Mutations in a nanobody designed against a bacterial DM2 domain-containing protein

Target, a bacterial DM2 domain-containing protein: MATKKKTAGRKKSAKKTAKRPAARKKAAKKATKKSSGKKRAPNPAFMRPLQPSAKLAAVIGNSPMPRTQVISKLWAYIKRNGLQDAKNRRAINADEKLRPLFNNRSQVTMFDLAKIANQNLS

Starting nanobody (both chains are numbered sequentially): QVQLVESGGGLVQVGGSLRLSCVVSGSYSLFYIMGWYRQAPGKRREMVADIMFGGSPNYAGSVKGRFTISRDNAKKTSYLQMNNVKPEDTGVYYCRLETENSYWGQGTQVTVSS

This is the structural model for those sequences.
């Protein structure tokens, strides 16, 4: 321990900048990113932010977001407002915000919602 | 192409437990229902349990409190935990993925013996 202190600090202190450990730590995190195989990244199409239409934005907001977030926000809205039909869990009843999105239909299926969401994203 | 493969069936004693798995491959809508159905010899195929995207499970009255459906979205896998099994639980168990279409697995046999 004591022997290290005498030798290095005076002559070559410029090379001994221990202040760069954060950069080395970041590099170490990134330098090992070479995947040994074709690691499956999430599908980029699901990660690309999409712009909600005015009708969809009235329900989930106007911020661009990935398709998976669109679907999650739609389900959250439906559950929070009790819009699943009591007799048919596959059916979604329109409230005043959903009615325009449903093209003025009072009820659609959850599978129709998949099509409606795709038609309202760009 | 969407494909479903069930596993975990077999022989189980009355009062025992068994866990069924269904692995789904291919691309499908995130608006889905994943379910388990069963068919005893000479009877119609009946719903046992299903779970929606968003985690809303539903059960047939005959299995409520004994069976639990769950889903691991990362593994694209549905599970049916069967506890306290009874002779009437014997049958072929089918996994179903419901989107705008219905997709079925080939079935896995569960036999409850005394």
């Amino acid at each position: 321990m004591a022997t290290k202190k005498k030798t290095a600090g005076r002559k070559k202190s410029a090379k001994k900048t221990a202040k760069r450990p954060a950069a080395r730590k970041k590099a170490a995190k990134k330098a090992t990113k070479k995947s040994s195989g074709k690691k499956r990244a999430p599908n980029p199409a699901f990660m690309r932010p999409l712009q909600p239409s005015a009708k969809l934005a009235a329900v989930i907001g106007n911020s661009p977001m990935p398709r998976t977030q669109v679907i999650s926000k739609l389900w959250a809205y439906i559950k929070r407002n009790g819009l699943q039909d009591a007799k048919n869990r596959r059916a979604i009843n329109a409230d005043e915000k959903l009615r325009p999105l449903f093209n003025n239909r009072s009820q659609v299926t959850m599978f129709d919602l998949a099509k409606i969401a795709n038609q309202n994203l760009s | 192409q969407v494909q479903l493969v069930e596993s975990g069936g077999g022989l189980v004693q009355v009062g025992g437990s068994l866990r069924l798995s269904c692995v789904v491959s291919g691309s499908y809508s995130l608006f889905y229902i994943m379910g388990w159905y069963r068919q005893a010899p000479g009877k119609r195929r009946e719903m046992v349990a299903d779970i929606m995207f968003g985690g809303s499970p539903n059960y047939a009255g005959s299995v409520k409190g004994r069976f639990t459906i769950s889903r691991d979205n990362a593994k694209k896998t549905s599970y049916l935990q069967m506890n306290n099994v009874k002779p009437e639980d014997t049958g072929v168990y089918y996994c179903r993925l419901e989107t705008e279409n219905s997709y079925w697995g080939q079935g896995t046999q569960v036999t409850v013996s005394s």

All structures and binding effects described here are computed predictions, not measurements.

Step 1 introduces p.Asp50Asn in CDR2 of the nanobody, where Asp50 forms a salt bridge with target Arg89. In this variant, predicted recognition of the target is poorer than in the starting design, which remains the working design. Asn50 still reaches Arg89, but through a hydrogen bond, and nanobody Phe53 loses contact with target Trp75. Because the amide is nearly the same size as the acid, the missing charge is the likely cause.

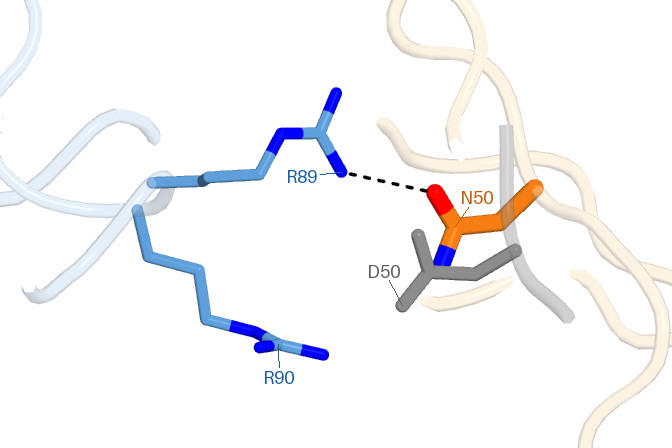
The p.Asp50Asn site, with the old side chain in gray, the new one in orange, and target Arg89 and Arg90 in blue. These views use one predicted model apiece and draw its polar contacts as dashes; some don't hold up in repeat predictions, and the text doesn't count them.

Step 2 tests p.Glu98Ser in CDR3. The glutamate pairs with target Arg90 and rests against target Phe111. With serine in place, predicted binding falls sharply. The variant cannot be placed on the target with confidence, plausibly because serine has neither the charge nor the reach of glutamate.

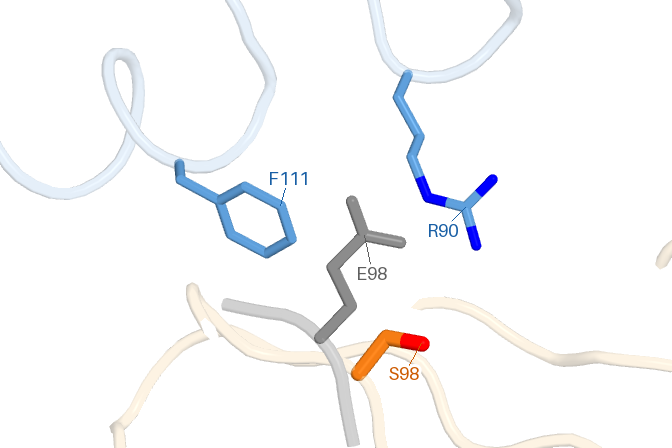
The p.Glu98Ser site with target Arg90 and Phe111.

Step 3, p.Phe53Asn, replaces a CDR2 ring that lies against target Ile71 and Trp75. The variant's modelled grip is about as tight as before, and the mutation is not kept. Asn53 makes a backbone hydrogen bond with Trp75, while nanobody Phe31 loses contact with that tryptophan and nanobody Gly54 loses its backbone hydrogen bond to target Lys79. A ring at position 53 appears dispensable.

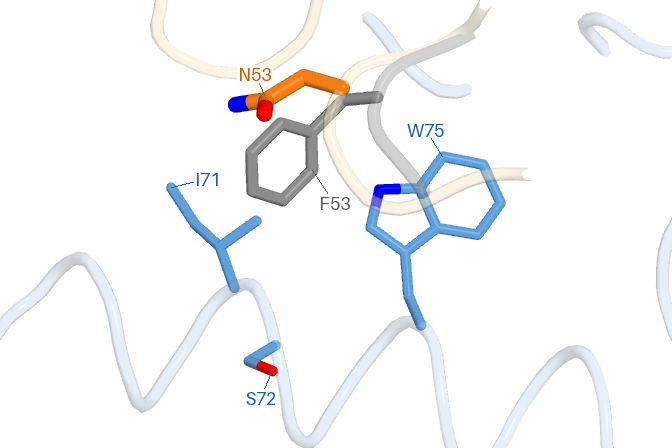
The p.Phe53Asn site with target Ile71, Ser72 and Trp75.

Step 4, p.Phe53Tyr, adds a hydroxyl to the same ring beside target Ile71 and Trp75. The computed affinity roughly equals that of the working design, which keeps phenylalanine. Tyr53 retains the Ile71 contact and exchanges packing against Trp75 for a backbone hydrogen bond, apparently an even trade.

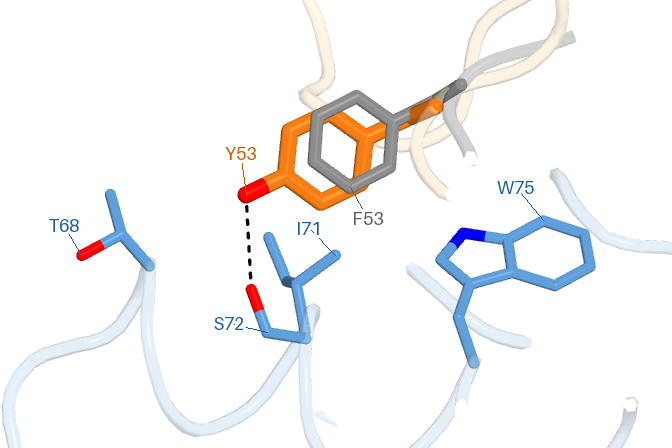
The p.Phe53Tyr site with target Thr68, Ile71, Ser72 and Trp75.

Step 5 makes p.Thr99Ala at a CDR3 residue that only grazes target Phe111. The variant's affinity is estimated to be lower than that of the working design. Ala99 is just as peripheral, and nanobody Phe53 no longer packs against target Trp75. Since that packing is lost without penalty in steps 3 and 4, the contacts do not readily explain the result.

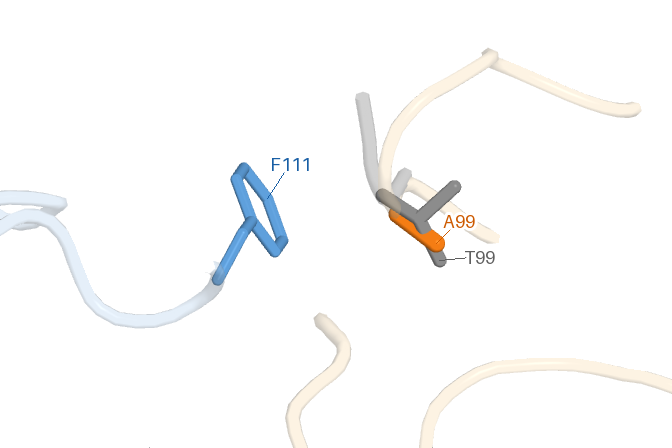
The p.Thr99Ala site with target Phe111, the previous nanobody superposed on the new pose.

Step 6, p.Glu98Ile, puts a branched hydrocarbon in place of the acid that contacts target Arg90 and Phe111. In this variant, predicted recognition is far poorer than in the working design. No reliable bound arrangement emerges. Isoleucine could in principle lie against an aromatic ring, but it offers the arginine no countercharge.

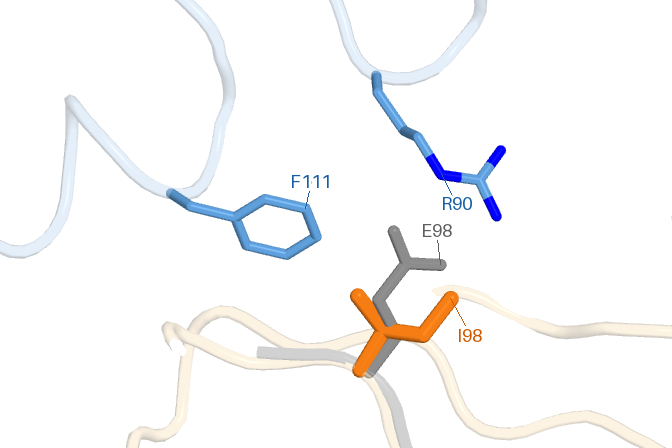
The p.Glu98Ile site with target Arg90 and Phe111, the variant superposed on the earlier pose.

Step 7 tries p.Glu98Leu, again replacing the partner of target Arg90 and Phe111. With leucine in place, computed binding drops steeply. The nanobody's position is again uncertain. Moving the branch point away from the backbone does not help, which points to lost charge more than to shape.

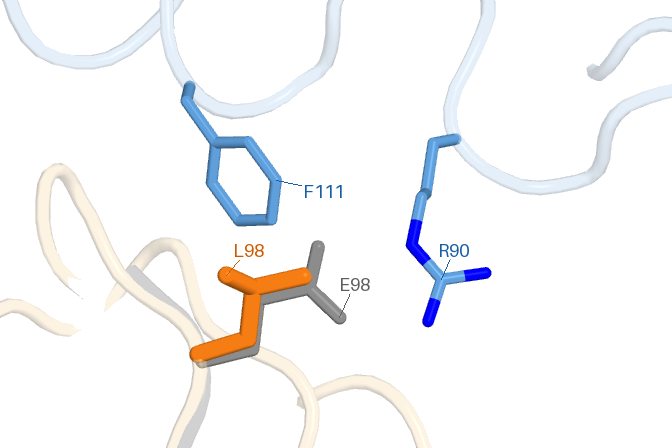
The p.Glu98Leu site with target Arg90 and Phe111, the variant superposed on the earlier pose.

Step 8 introduces p.Phe31Ile in CDR1, where the ring sits among target Ile71, Trp75, Met110, Leu113 and Ala114. The variant's predicted grip is tighter than before, and it becomes the working design. Ile31 keeps all of these contacts except Trp75. A smaller aliphatic side chain may fit this nonpolar, helical surface more comfortably, although the contacts alone do not account for the gain.

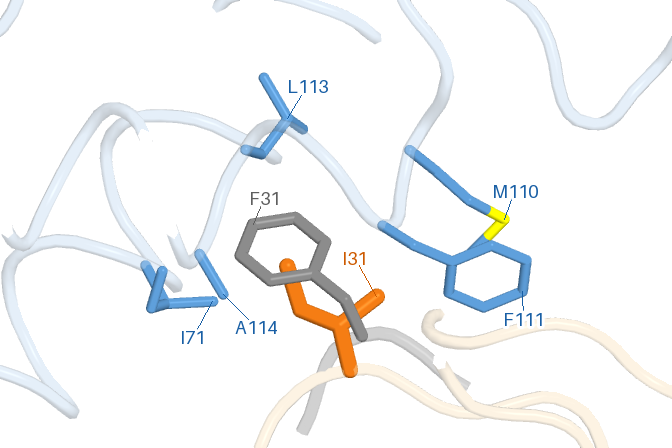
The p.Phe31Ile site with target Ile71, Met110, Phe111, Leu113 and Ala114, the previous nanobody superposed on the new pose.

Step 9, p.Ile33Phe, enlarges a CDR1 residue lodged against target Arg90, Met110 and Phe111. The expected affinity trails that of the working design by a wide margin. The model yields no trustworthy placement, so new contacts cannot be assigned. The rigid ring may be too bulky for the space that isoleucine fills.

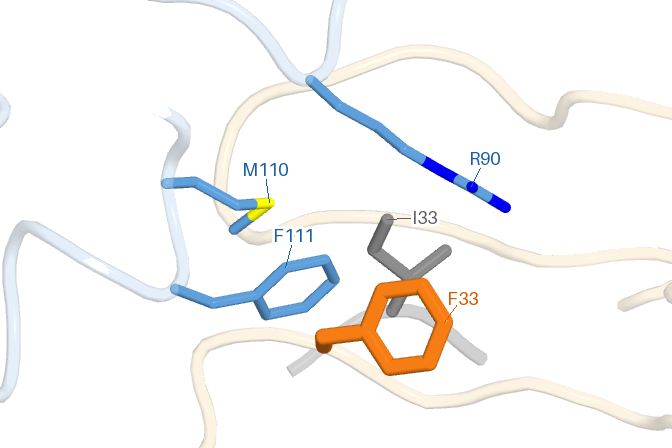
The p.Ile33Phe site with target Arg90, Met110 and Phe111.

Step 10 combines p.Phe53Met and p.Ser56Asp in CDR2. Phe53 lies against target Ile71 and Trp75, whereas Ser56 scarcely reaches target Arg89. The variant's affinity is estimated to be higher than that of the working design, and both mutations are carried forward. Met53 contacts target Trp75 and Met110, Asp56 lies along target Lys79 and forms a salt bridge with it, and nanobody Ile31 gains target Phe111. Both the flexible methionine and the new charge pair could contribute, and their effects cannot be separated.

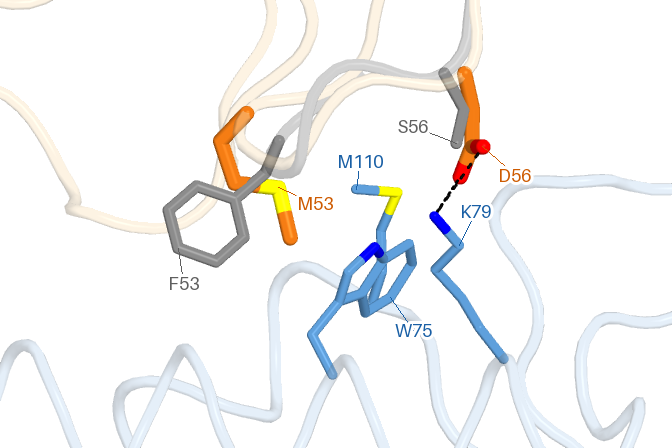
The p.Phe53Met and p.Ser56Asp sites with target Trp75, Lys79 and Met110, the previous nanobody superposed on the new pose.

Step 11 tests p.Glu98Val in this background, where the glutamate packs against target Arg90 and Phe111 and keeps its salt bridge to the arginine. Predicted recognition of the target is much poorer than in the working design. No dependable binding mode is found, probably because the short, neutral valine cannot replace the ion pair.

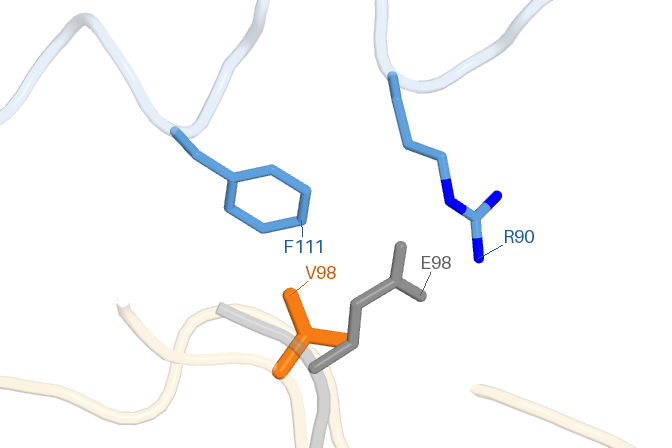
The p.Glu98Val site with target Arg90 and Phe111, the variant superposed on the earlier pose.

Step 12, p.Tyr32Ala, removes a CDR1 ring that only brushes target Met110 and Phe111. With alanine in place, modelled binding falls greatly. Ala32 has no persistent target contact, and the nanobody shifts. Its Ile31 leaves target Phe111 and its Met53 leaves target Met110, while its Gly54 gains a backbone hydrogen bond to target Lys79. The tyrosine may act indirectly, holding neighbouring residues in position.

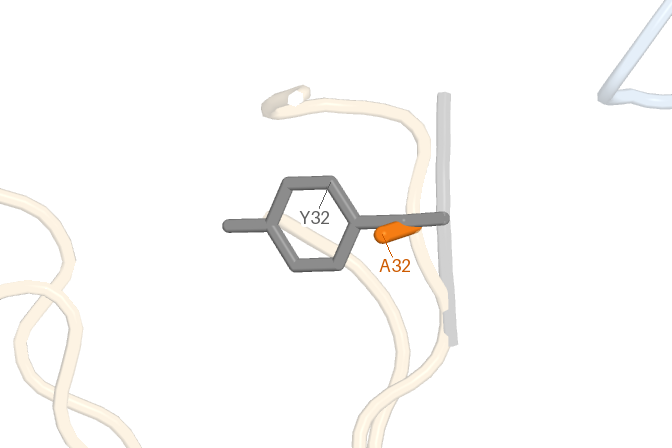
The p.Tyr32Ala site, the previous nanobody superposed on the new pose, with no target residue near enough to draw.

Step 13 pairs p.Ile31Ser with p.Glu100Leu. Ile31 contacts target Ile71, Met110, Phe111 and Ala114, and Glu100 of CDR3 sits near the like charge of target Asp112. The variant's computed grip is far looser than before. In a shifted pose, Ser31 hydrogen-bonds to the Met110 backbone, Leu100 meets Phe111, and nanobody Met53 loses Met110. Lost nonpolar packing at position 31 may outweigh any relief of repulsion, but neither mutation is tested alone.

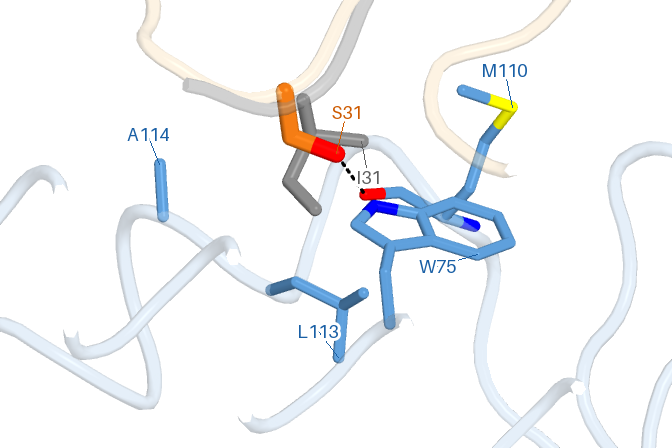
The p.Ile31Ser site with target Trp75, Met110, Leu113 and Ala114, the previous nanobody superposed on the new pose.

Step 14, p.Tyr32Phe, deletes only the hydroxyl of the tyrosine bordering target Met110 and Phe111. The resulting affinity is predicted to lag far behind that of the working design. Phe32 now packs against both residues, but the nanobody moves: its Ile31 loses target Ile71, Met110 and Phe111, while its Met53 picks up Ile71. Together with step 12, this suggests that the whole tyrosine, hydroxyl included, helps maintain the binding orientation.

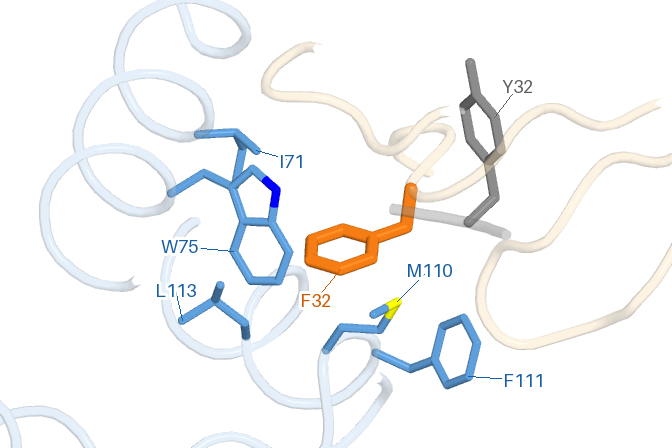
The p.Tyr32Phe site with target Ile71, Trp75, Met110, Phe111 and Leu113.

Step 15 combines p.Met52Leu and p.Asp56Asn in CDR2. Met52 spans target Trp75, Arg89 and Met110, and Asp56 pairs with target Lys79. The variant's affinity is estimated to be far lower than that of the working design. Leu52 keeps Arg89 and Met110 but not Trp75, and Asn56 trades the salt bridge for a backbone hydrogen bond with Arg89. Nanobody Asp50 gains a salt bridge to target Arg90, while nanobody Met53 loses Met110. Reduced packing, lost charge or both may be responsible.

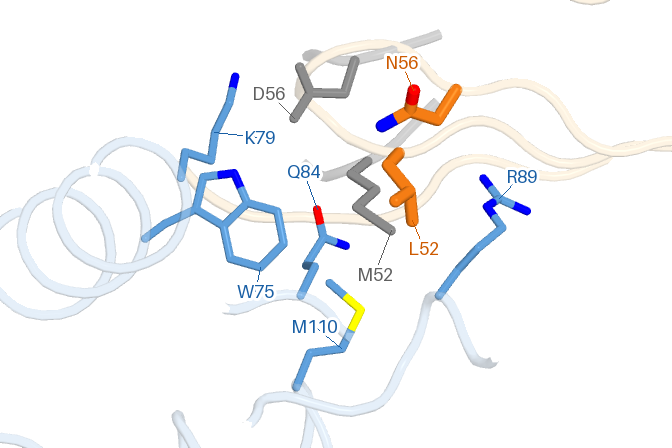
The p.Met52Leu and p.Asp56Asn sites with target Trp75, Lys79, Gln84, Arg89 and Met110.

Step 16 relocates a CDR2 negative charge through p.Asp56Gly and p.Asn58Glu. Asp56 pairs with target Lys79, and Asn58 rests on target Arg89. In this variant, modelled recognition is poorer than in the working design. Gly56 makes no lasting contact, and Glu58 touches Arg89 without forming a salt bridge. Nanobody Met53 exchanges its packing against target Trp75 and Met110 for a backbone hydrogen bond with Trp75. The mutations are not separated, but the result suggests that placement of charge matters beyond net charge.

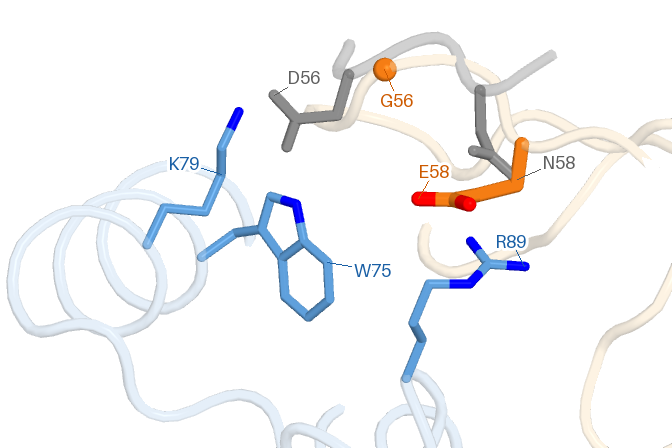
The p.Asp56Gly and p.Asn58Glu sites with target Trp75, Lys79 and Arg89.

Step 17 introduces p.Gly54Asp at a CDR2 position that has no stable target contact in the working design. With aspartate in place, predicted binding rises, and the mutation is kept. Asp54 lies against target Trp75, hydrogen-bonds to it and forms a salt bridge with target Lys79. Nanobody Asp50 also gains a salt bridge to target Arg90, while nanobody Ile31 loses target Ala114. A carboxylate probably suits this spot because a hydrogen-bond donor and a positive charge are both within reach.

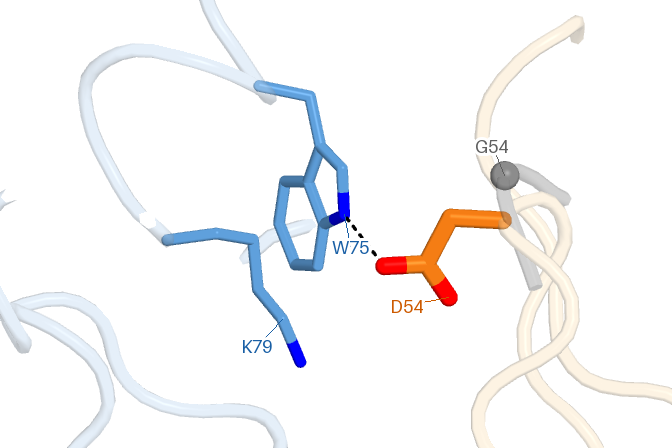
The p.Gly54Asp site with target Trp75 and Lys79.

Step 18 tests p.Asp56Val. The aspartate now forms salt bridges with target Lys79 and Arg89, plus a backbone hydrogen bond with the latter. The variant's expected grip is not appreciably tighter or looser, and the working design keeps Asp56. Val56 merely skims Lys79, and nanobody Met52 loses target Trp75. The acid may be dispensable because nanobody Asp54 and Asp50 already engage the same basic residues.

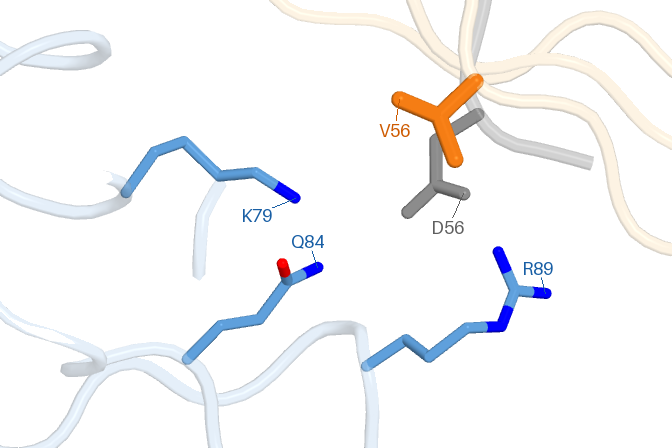
The p.Asp56Val site with target Lys79, Gln84 and Arg89.

Step 19 repeats p.Glu98Leu with the more acidic CDR2 present, the glutamate still pairing with target Arg90 and touching target Phe111. The computed affinity falls far short of that of the working design. The pose shifts, and Leu98 settles against target Met110 and Phe111. Neither this packing nor the added CDR2 acids seem able to replace the glutamate's salt bridge.

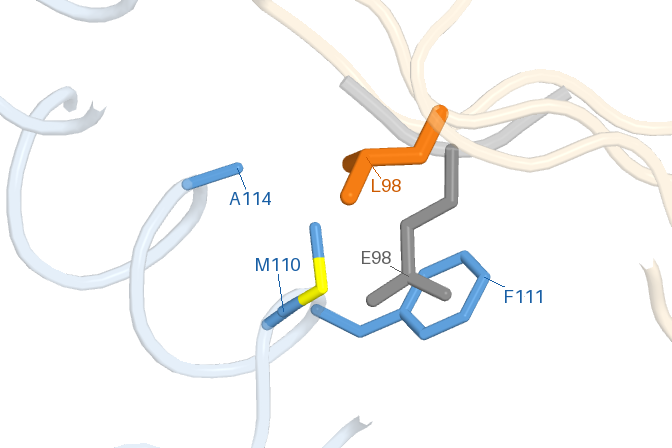
The p.Glu98Leu site with target Met110, Phe111 and Ala114, the previous nanobody superposed on the new pose.

The best design overall is that of step 17, carrying p.Phe31Ile, p.Phe53Met, p.Gly54Asp and p.Ser56Asp. It is predicted to bind far better than the starting nanobody, and its interface is modelled with confidence.

Final sequence: QVQLVESGGGLVQVGGSLRLSCVVSGSYSLIYIMGWYRQAPGKRREMVADIMMDGDPNYAGSVKGRFTISRDNAKKTSYLQMNNVKPEDTGVYYCRLETENSYWGQGTQVTVSS

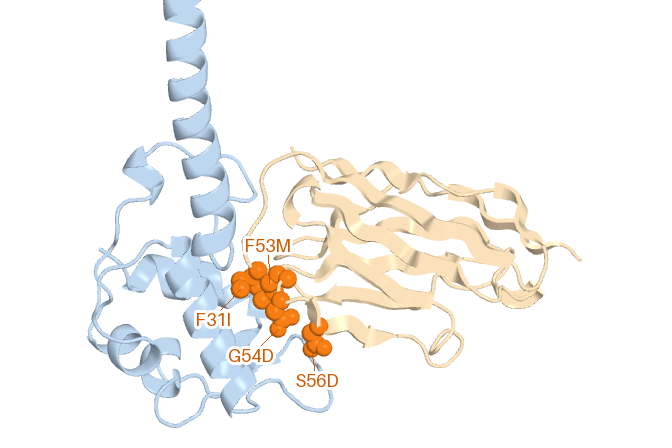
The final complex, with the target in pale blue, the nanobody in pale orange and side chains that differ from the start as orange spheres.

The predictions favor a binder that meets the target's basic residues with well-placed acids. In the nanobody, these are chiefly Glu98 for target Arg90, Asp50 for target Arg89 and Arg90, and Asp54 for target Lys79 and the adjacent Trp75. Nanobody Asp56 joins this network but can give way to valine once Asp54 is present.

They also favor aliphatic or flexible side chains over the nonpolar surface formed by target Ile71, Trp75, Met110 and Phe111. The nanobody supplies Leu30, Ile31, Ile33, Met52 and Met53, although position 30 is untested and position 52 is never varied alone. Isoleucine is preferred to phenylalanine at both 31 and 33, whereas 53 accepts varied chemistry. The changes to avoid, according to the predictions, are neutralizing nanobody Glu98 or Asp50, placing a bulky ring at 33, and trimming Tyr32 or Thr99, which matter despite making little direct contact with the target.